Client: My target is a hemerythrin from Eubacteriales. The site is helical and rich in acidic side chains, with hydrophobic ones among them. How does a nanobody cover such a surface without stranding charges away from water?

Target: MKWDDSLYTGNSKIDNQHKELIKRIGQVLIACRERKGAEIVNETLDFLGDYVVEHFSDEEKLQKQYNYPDYKNHKKLHEKFVADFTELRNRFNSDGSTLTVITKLNRVLVQWLMKHIKVEDKKIAAHIKAQVQ

Starting nanobody: EVQLVESGGGLVQAGGSLRLSCAASGFTISDYRNYWYRQAPGKEREWVAAISPGGLIYYADSVKGRFTISRDNSKNTVYLQMNSLKPEDTAVYYCNVFRSERYENVERYWGQGTQVTVSS

A model of the two together, with the target as the first chain:
């Protein structure tokens, strides 16, 4: 999973945080692929998860600062992701690196987050730009 | 009462070394993910190194190979050994600890920071 220029929102703080998220997702996928064991994979998931919490908090703060009209729905998307990520981590603890767990990990981390960055977070950046101008 | 106190900052010539310390009180530092962050004038605060409760170590690309994070649990202290310092490493360095339950009950504590200045 690699950064792609189509992911730029135009807000440097958001974009830098998205680049770090993508890097940490890659670290999780590598740990799983290399079969590093449950303790290492869980610690790597937590390294990503700590950053996700920070990123979502910063993003929601920006939304409130600039009176983003869809704040409530966007926050629900973040809450859904956190719930799914937490379930994923718990499932890995109980089941290990099964095909079902790996498939869910890819869907939650890769597919969902990429869609969120491409669609939802760009709306925030566009709103901020319009308010500043 | 929870405290993180950074020390070891100062002025150093390019190519030099410094060792930063972050002493924790009021909690057990190894129960948390421990971070070093830095913030240069006019820039966003950025992470540079992390050590997990289980001892996994992470570095930002900009410092990999030059900085070493370590932890001494008997002293409740995290260190950052900074070698081959460059002027672009000039920043206030902050120690930070993070722990969460289900990513809902977030505990995060920051130190006050220590200035590192690297002269050319």
């Amino acid at each position: 999973m690699k950064w792609d220029d189509s992911l730029y929102t135009g807000n440097s703080k958001i974009d830098n945080q998205h680049k770090e998220l993508i890097k940490r997702i890659g670290q999780v996928l590598i740990a799983c692929r290399e079969r590093k064991g449950a303790e290492i994979v869980n610690e790597t998931l937590d390294f990503l998860g700590d950053y996700v919490v920070e990123h979502f908090s910063d993003e929601e703060k920006l939304q409130k600062q600039y009176n983003y009209p869809d704040y409530k729905n966007h926050k629900k998307l973040h809450e859904k992701f956190v719930a799914d990520f937490t379930e994923l981590r718990n499932r890995f603890n109980s089941d290990g690196s099964t095909l079902t767990v790996i498939t869910k990990l890819n869907r939650v981390l890769v597919q969902w987050l990429m869609k969120h960055i491409k669609v939802e977070d760009k709306k925030i950046a566009a709103h901020i730009k319009a308010q500043v101008q | 009462e929870v405290q993180l106190v950074e020390s070891g900052g100062g002025l150093v010539q390019a190519g030099g070394s410094l060792r930063l310390s972050c002493a924790a009180s009021g909690f057990t530092i190894s129960d948390y993910r421990n971070y070093w962050y830095r913030q240069a004038p006019g820039k966003e605060r950025e992470w540079v190194a992390a050590i997990s409760p289980g001892g996994l170590i992470y570095y930002a690309d900009s410092v990999k190979g030059r900085f070493t994070i370590s932890r001494d649990n008997s002293k409740n202290t995290v260190y950052l050994q900074m070698n081959s310092l460059k002027p672009e490493d000039t920043a206030v360095y902050y120690c930070n600890v993070f722990r969460s339950e289900r990513y809902e009950n977030v505990e995060r504590y920051w130190g006050q920071g220590t200035q590192v200045t690297v002269s050319s």

Consultant: Burying a charge is costly unless it finds a polar partner, so placement matters. All structures and outcomes here are computed, not measured. Numbering runs sequentially along each chain, with no antibody scheme, and each variant is compared with the baseline, the best design so far.

Client: What does R to K at position 33, in CDR1, do to binding?

Consultant: Predicted binding becomes much weaker. Arginine forms salt bridges with the target's E43 and D50 and hydrogen-bonds to the E43 backbone. Lysine keeps the charge but yields no reliable pose, so charge alone seems insufficient.

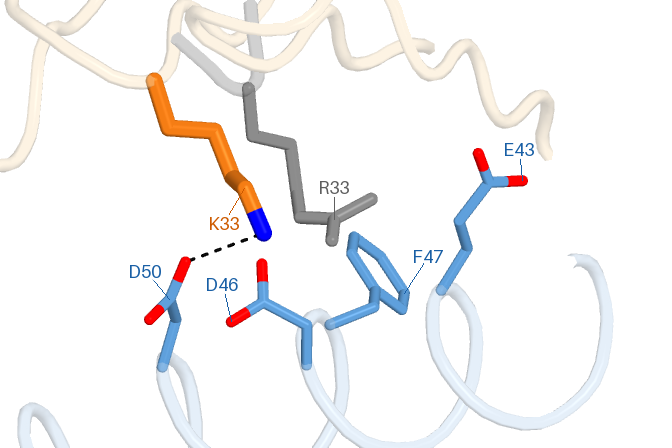
R to K at position 33 beside target E43, D46, F47 and D50, with the old side chain gray, the new orange and target residues blue. These views use one predicted model apiece and draw its polar contacts as dashes; the text goes by what most predictions agree on, which may be fewer bonds.

Client: Does S to R at position 52, in CDR2, outperform the baseline?

Consultant: No, it is predicted to underperform badly. Serine hydrogen-bonds to the target's E43, whereas the variant has no convincing placement. Arginine may be too long here.

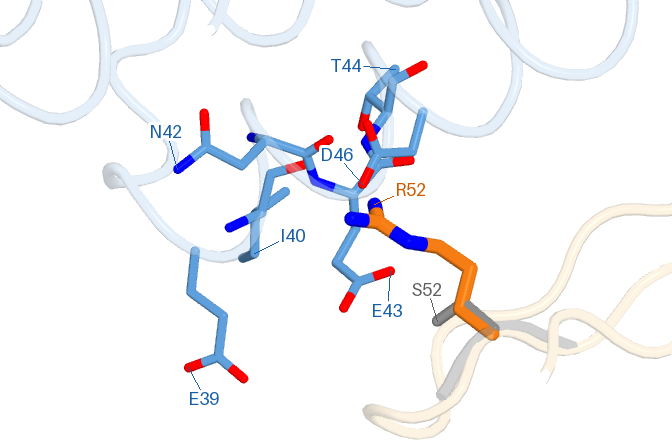
S to R at position 52, overlaid on the baseline pose near target E43 and T44.

Client: Is Y to K at position 35, in CDR1, likely to gain or lose affinity?

Consultant: It is expected to lose a lot. Tyrosine only grazes the target's R24, F47 and D50, yet with lysine the docking becomes uncertain. Those light contacts don't explain the size of the loss.

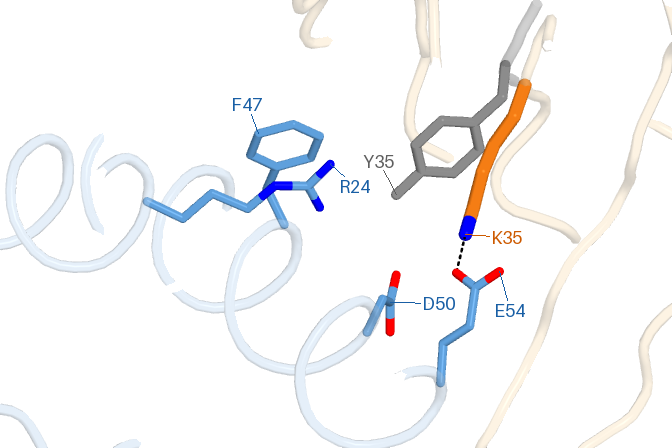
Y to K at position 35 near target R24, F47 and D50.

Client: Judge L to R at position 56, in CDR2: does binding drop?

Consultant: No, predicted binding holds steady. Both side chains rest against the target's I40 and E43, and arginine adds no salt bridge. Neighboring contacts shift a little, but leucine stays.

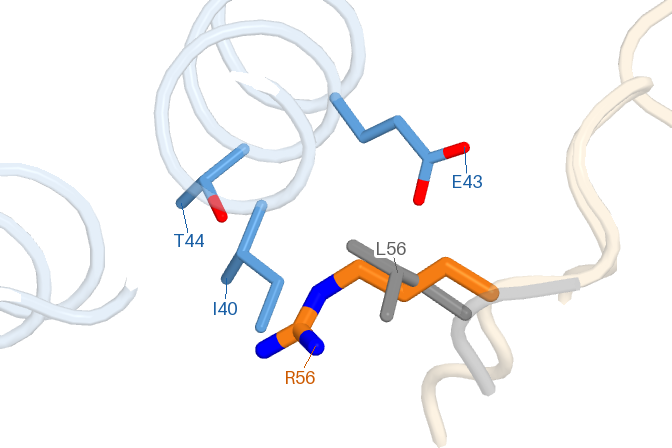
L to R at position 56 near target I40, E43 and T44.

Client: My colleague thinks Y to M at position 35, with P to H at position 53 in CDR2, binds more poorly. Is that true?

Consultant: Yes, far more poorly in the prediction. The original residues make only glancing contacts, proline with the target's E43. No dependable pose emerges, and the blame can't be divided.

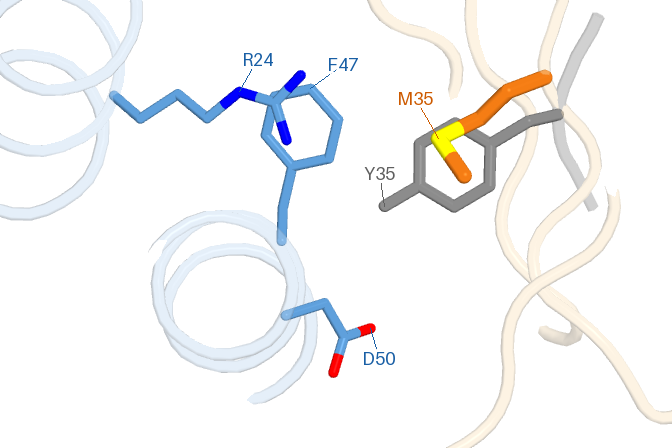
Y to M at position 35 near target R24, F47 and D50.

Client: What follows from S to K at position 52 with L to S at position 56?

Consultant: Modelled binding weakens sharply, with no trustworthy pose. The pair removes both the serine that bonds to the target's E43 and the leucine that covers I40.

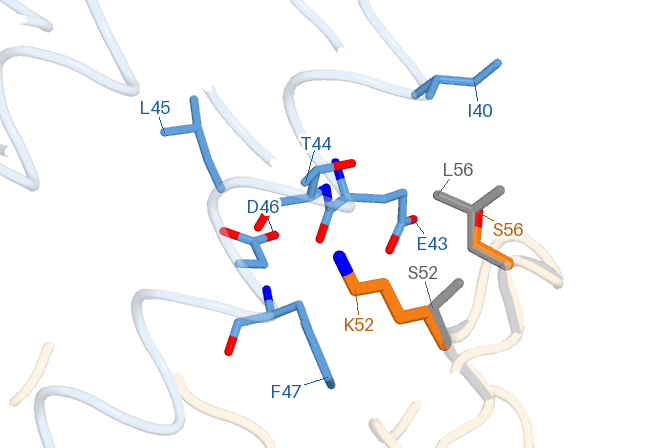
S to K at position 52 and L to S at position 56, overlaid on the baseline pose near target I40 and E43.

Client: Does A to D at position 50, in CDR2, beat the baseline?

Consultant: No, it is predicted to fall far short. Alanine sits against the target's F47, and the aspartate variant finds no clear pose. Burying a carboxylate against that ring is probably costly.

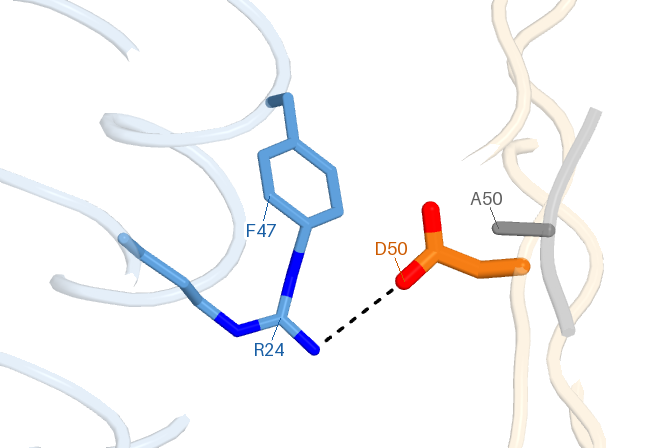
A to D at position 50 near target R24 and F47.

Client: Would Y to F at position 35 gain or lose affinity?

Consultant: It is expected to lose affinity, and its pose is uncertain. Only the hydroxyl goes, which suggests that this group matters, perhaps as a partner for the target's nearby D50.

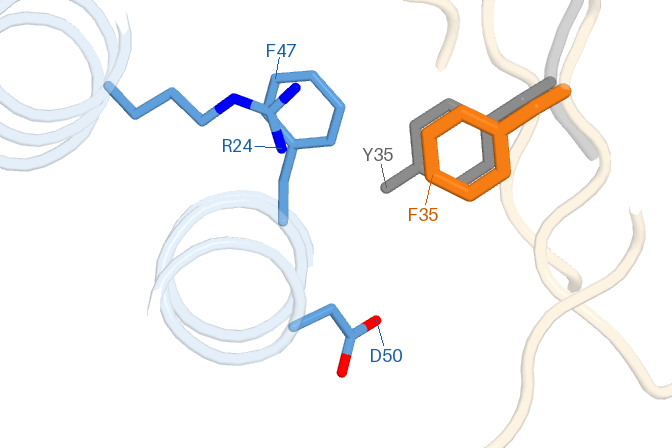
Y to F at position 35 near target R24, F47 and D50.

Client: Does binding drop with S to K at position 52 alone?

Consultant: Yes, steeply in the prediction, again without a credible pose. Lysine, like arginine, fails to replace serine's hydrogen bond to the target's E43, so space probably matters more here than opposite charge.

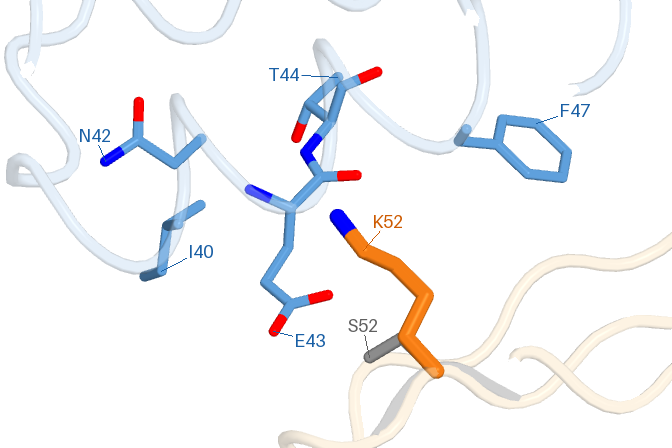
S to K at position 52, overlaid on the baseline pose near target E43, T44 and F47.

Client: My colleague expects poorer binding from R to P at position 33 with G to R at position 54, in CDR2. Do you agree?

Consultant: No, predicted binding is stronger, and this becomes the baseline. Proline gives up the salt bridges and only brushes the target's D50. The new arginine lies against the target's E39 and E43, keeping glycine's backbone hydrogen bond to E43, while binder Y35 settles onto target F47. Neither mutation can be credited alone, but R33 is evidently dispensable in this combination.

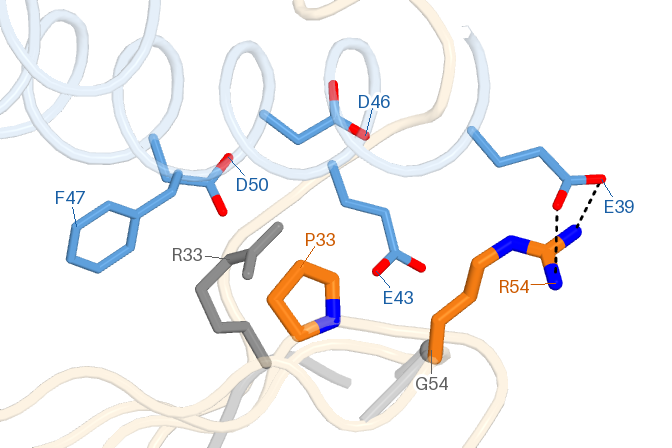
R to P at position 33 and G to R at position 54 near target E39, E43 and D50.

Client: What is the effect of P to L at position 53 with R to K at position 54?

Consultant: Computed binding is much weaker. Leucine, like proline, hardly reaches the target's E43, while lysine keeps the packing and backbone bond and pairs with E39. The contacts don't explain the loss; removing proline might loosen the loop.

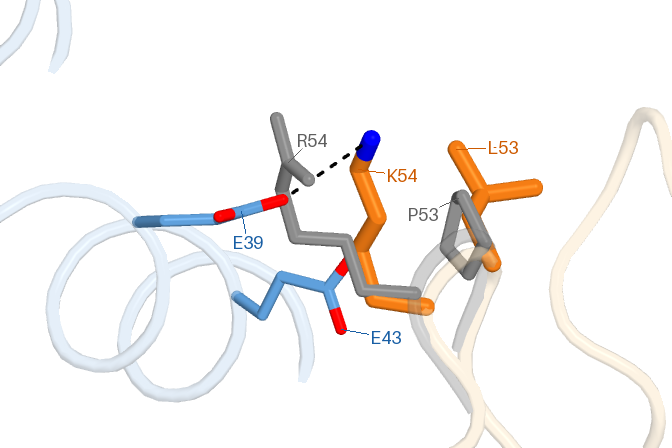
P to L at position 53 and R to K at position 54 near target E39 and E43.

Client: Does Y to W at position 103, in CDR3, outperform the baseline?

Consultant: Yes, it is predicted to, and it is carried forward. Tyrosine hydrogen-bonds to the target's D46 and covers G49, V53 and F85. Tryptophan keeps that coverage, extends it to D46, T86 and R89, and hydrogen-bonds instead to D50 and the G49 backbone. The broader ring probably fills this patch better.

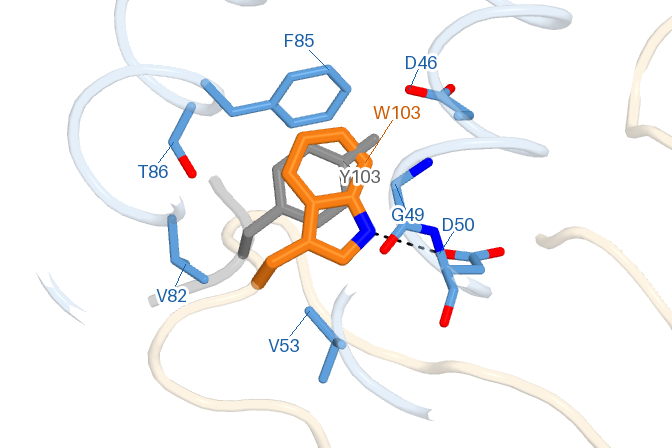
Y to W at position 103 near target G49, D50, V53 and F85.

Client: Is affinity likely to rise or fall with F to Y at position 98, also in CDR3, plus W to I at position 103?

Consultant: A large fall is expected. Either ring at 98 leans on the target's D50. Isoleucine still reaches the target's G49, V53 and F85 but loses tryptophan's hydrogen bonds and breadth, making it the likelier, though unproven, cause.

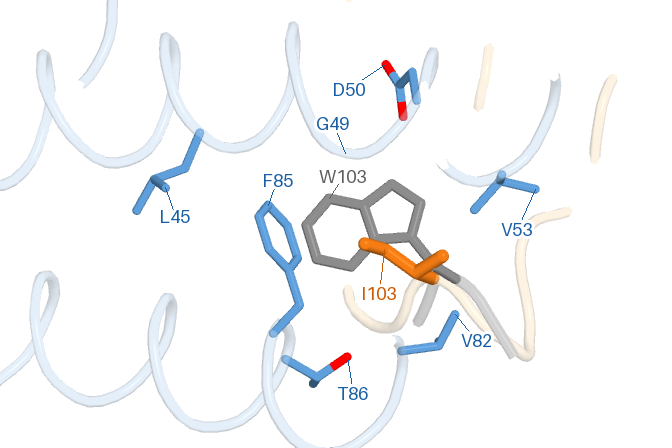
W to I at position 103 near target G49, V53, V82 and F85.

Client: Judge W to N at position 103: does binding drop?

Consultant: Yes, predicted binding drops. Of tryptophan's many partners on the target, asparagine keeps only T86. A small polar group apparently can't cover the hydrophobic patch.

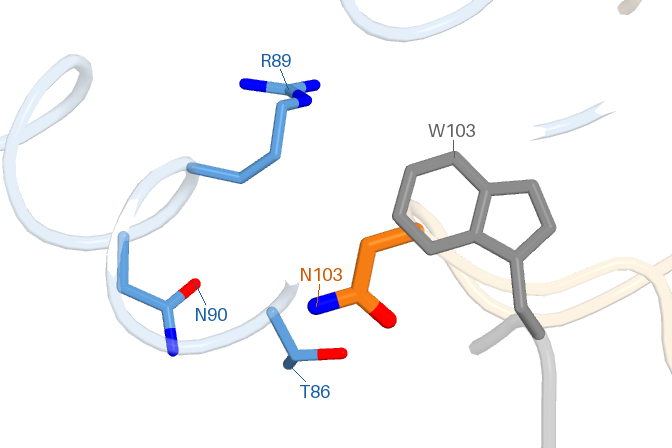
W to N at position 103, with the old binder overlaid on the new pose, near target T86, R89 and N90.

Client: Is my colleague right that R to H at position 102, in CDR3, with W to H at position 103 binds more poorly?

Consultant: Yes, much more poorly as modelled. Position 102 has no lasting target contact before or after, and histidine at 103 holds none of tryptophan's. That points toward 103, without isolating it.

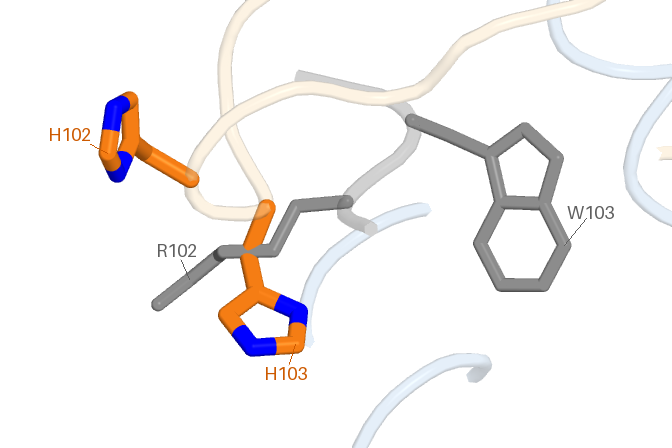
R to H at position 102 and W to H at position 103, with the old binder overlaid on the new pose and no target residue close enough to draw.

Client: What happens with Y to G at position 35 plus R to F at position 54?

Consultant: Predicted binding becomes far weaker. In the baseline, tyrosine lies on the target's F47 and hydrogen-bonds to D50, while arginine forms a salt bridge with E39. Glycine holds nothing, and the binder shifts, putting phenylalanine against the target's K80, F81, D84 and W112. Either mutation could be responsible.

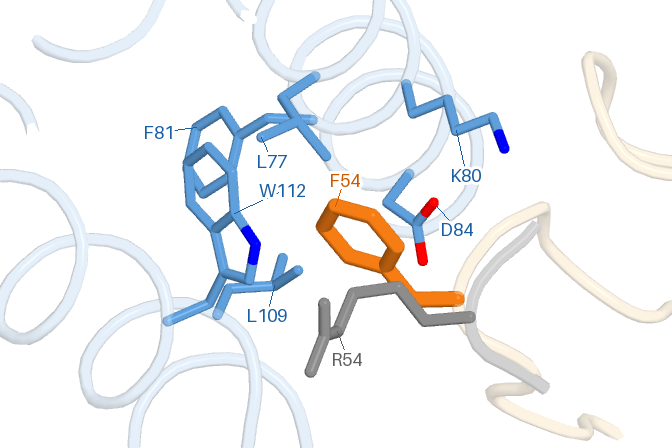
R to F at position 54, with the old binder overlaid on the new pose, near target K80, F81, D84 and W112.

Client: Does Y to F at position 58, in CDR2, do better than the baseline?

Consultant: Yes, it does in the prediction, and it becomes the baseline. The ring keeps the target's Q27 and F47 and adds T44. Tyrosine's hydroxyl makes no hydrogen bond to the target, so removing it plausibly allows a closer fit.

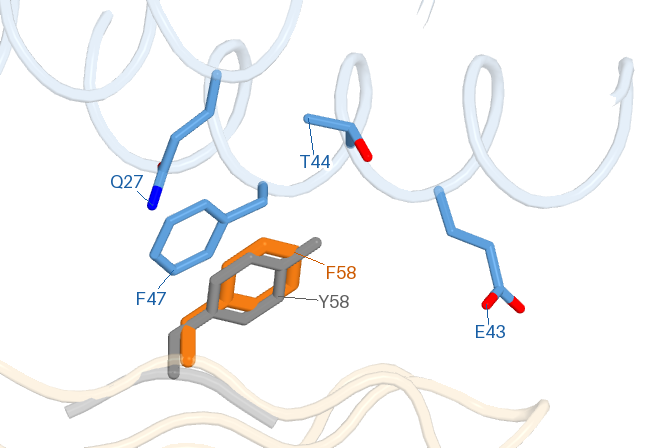
Y to F at position 58 near target Q27, T44 and F47.

Client: Would R to F at position 108, in CDR3, gain or lose affinity?

Consultant: It is expected to lose affinity. Arginine forms a salt bridge with the target's E54, whereas phenylalanine makes no sustained contact. Charge pairing seems useful here, and arginine stays.

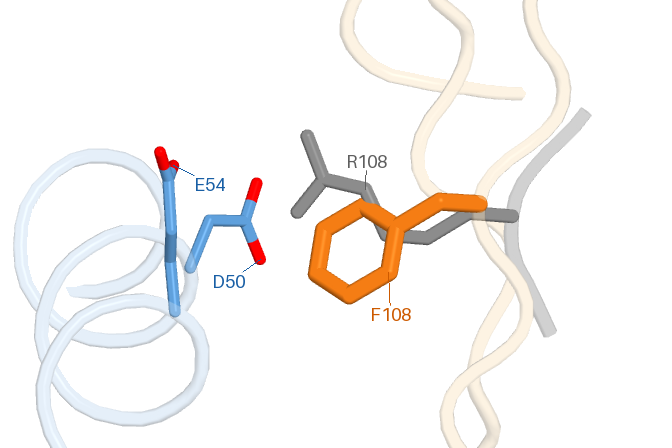
R to F at position 108 near target D50 and E54.

Client: Which design comes out best, and what does this target want?

Consultant: The best carries P33, R54, F58 and W103. It is predicted to bind far better than the start, with moderate confidence in its interface.

Final nanobody: EVQLVESGGGLVQAGGSLRLSCAASGFTISDYPNYWYRQAPGKEREWVAAISPRGLIFYADSVKGRFTISRDNSKNTVYLQMNSLKPEDTAVYYCNVFRSERWENVERYWGQGTQVTVSS

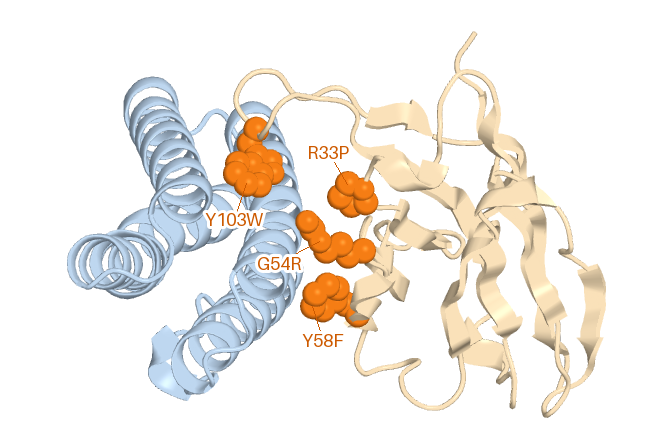
The final complex, with the target pale blue, the binder pale orange and side chains that differ from the start as orange spheres.

Consultant: The predictions favor a broad aromatic with a hydrogen-bond donor at binder position 103, over the target's G49, V53 and F85. They favor surrounding the target's F47 with binder Y35, W47, A50 and F58, keeping the hydroxyl at 35, which bonds to target D50, and dropping it at 58. The target's E43 suits a small serine at 52, with R54 alongside, a gain seen only together with P33. Binder R108, D61 and E44 pair with target E54, K23 and K13, though only the first pairing is probed.

The predictions disfavor long basic side chains at 52, an acid at 50, replacing Y35 or R108, and shrinking the residue at 103. Even on this acidic surface, positive charge appears to help only where it fits and reaches a partner.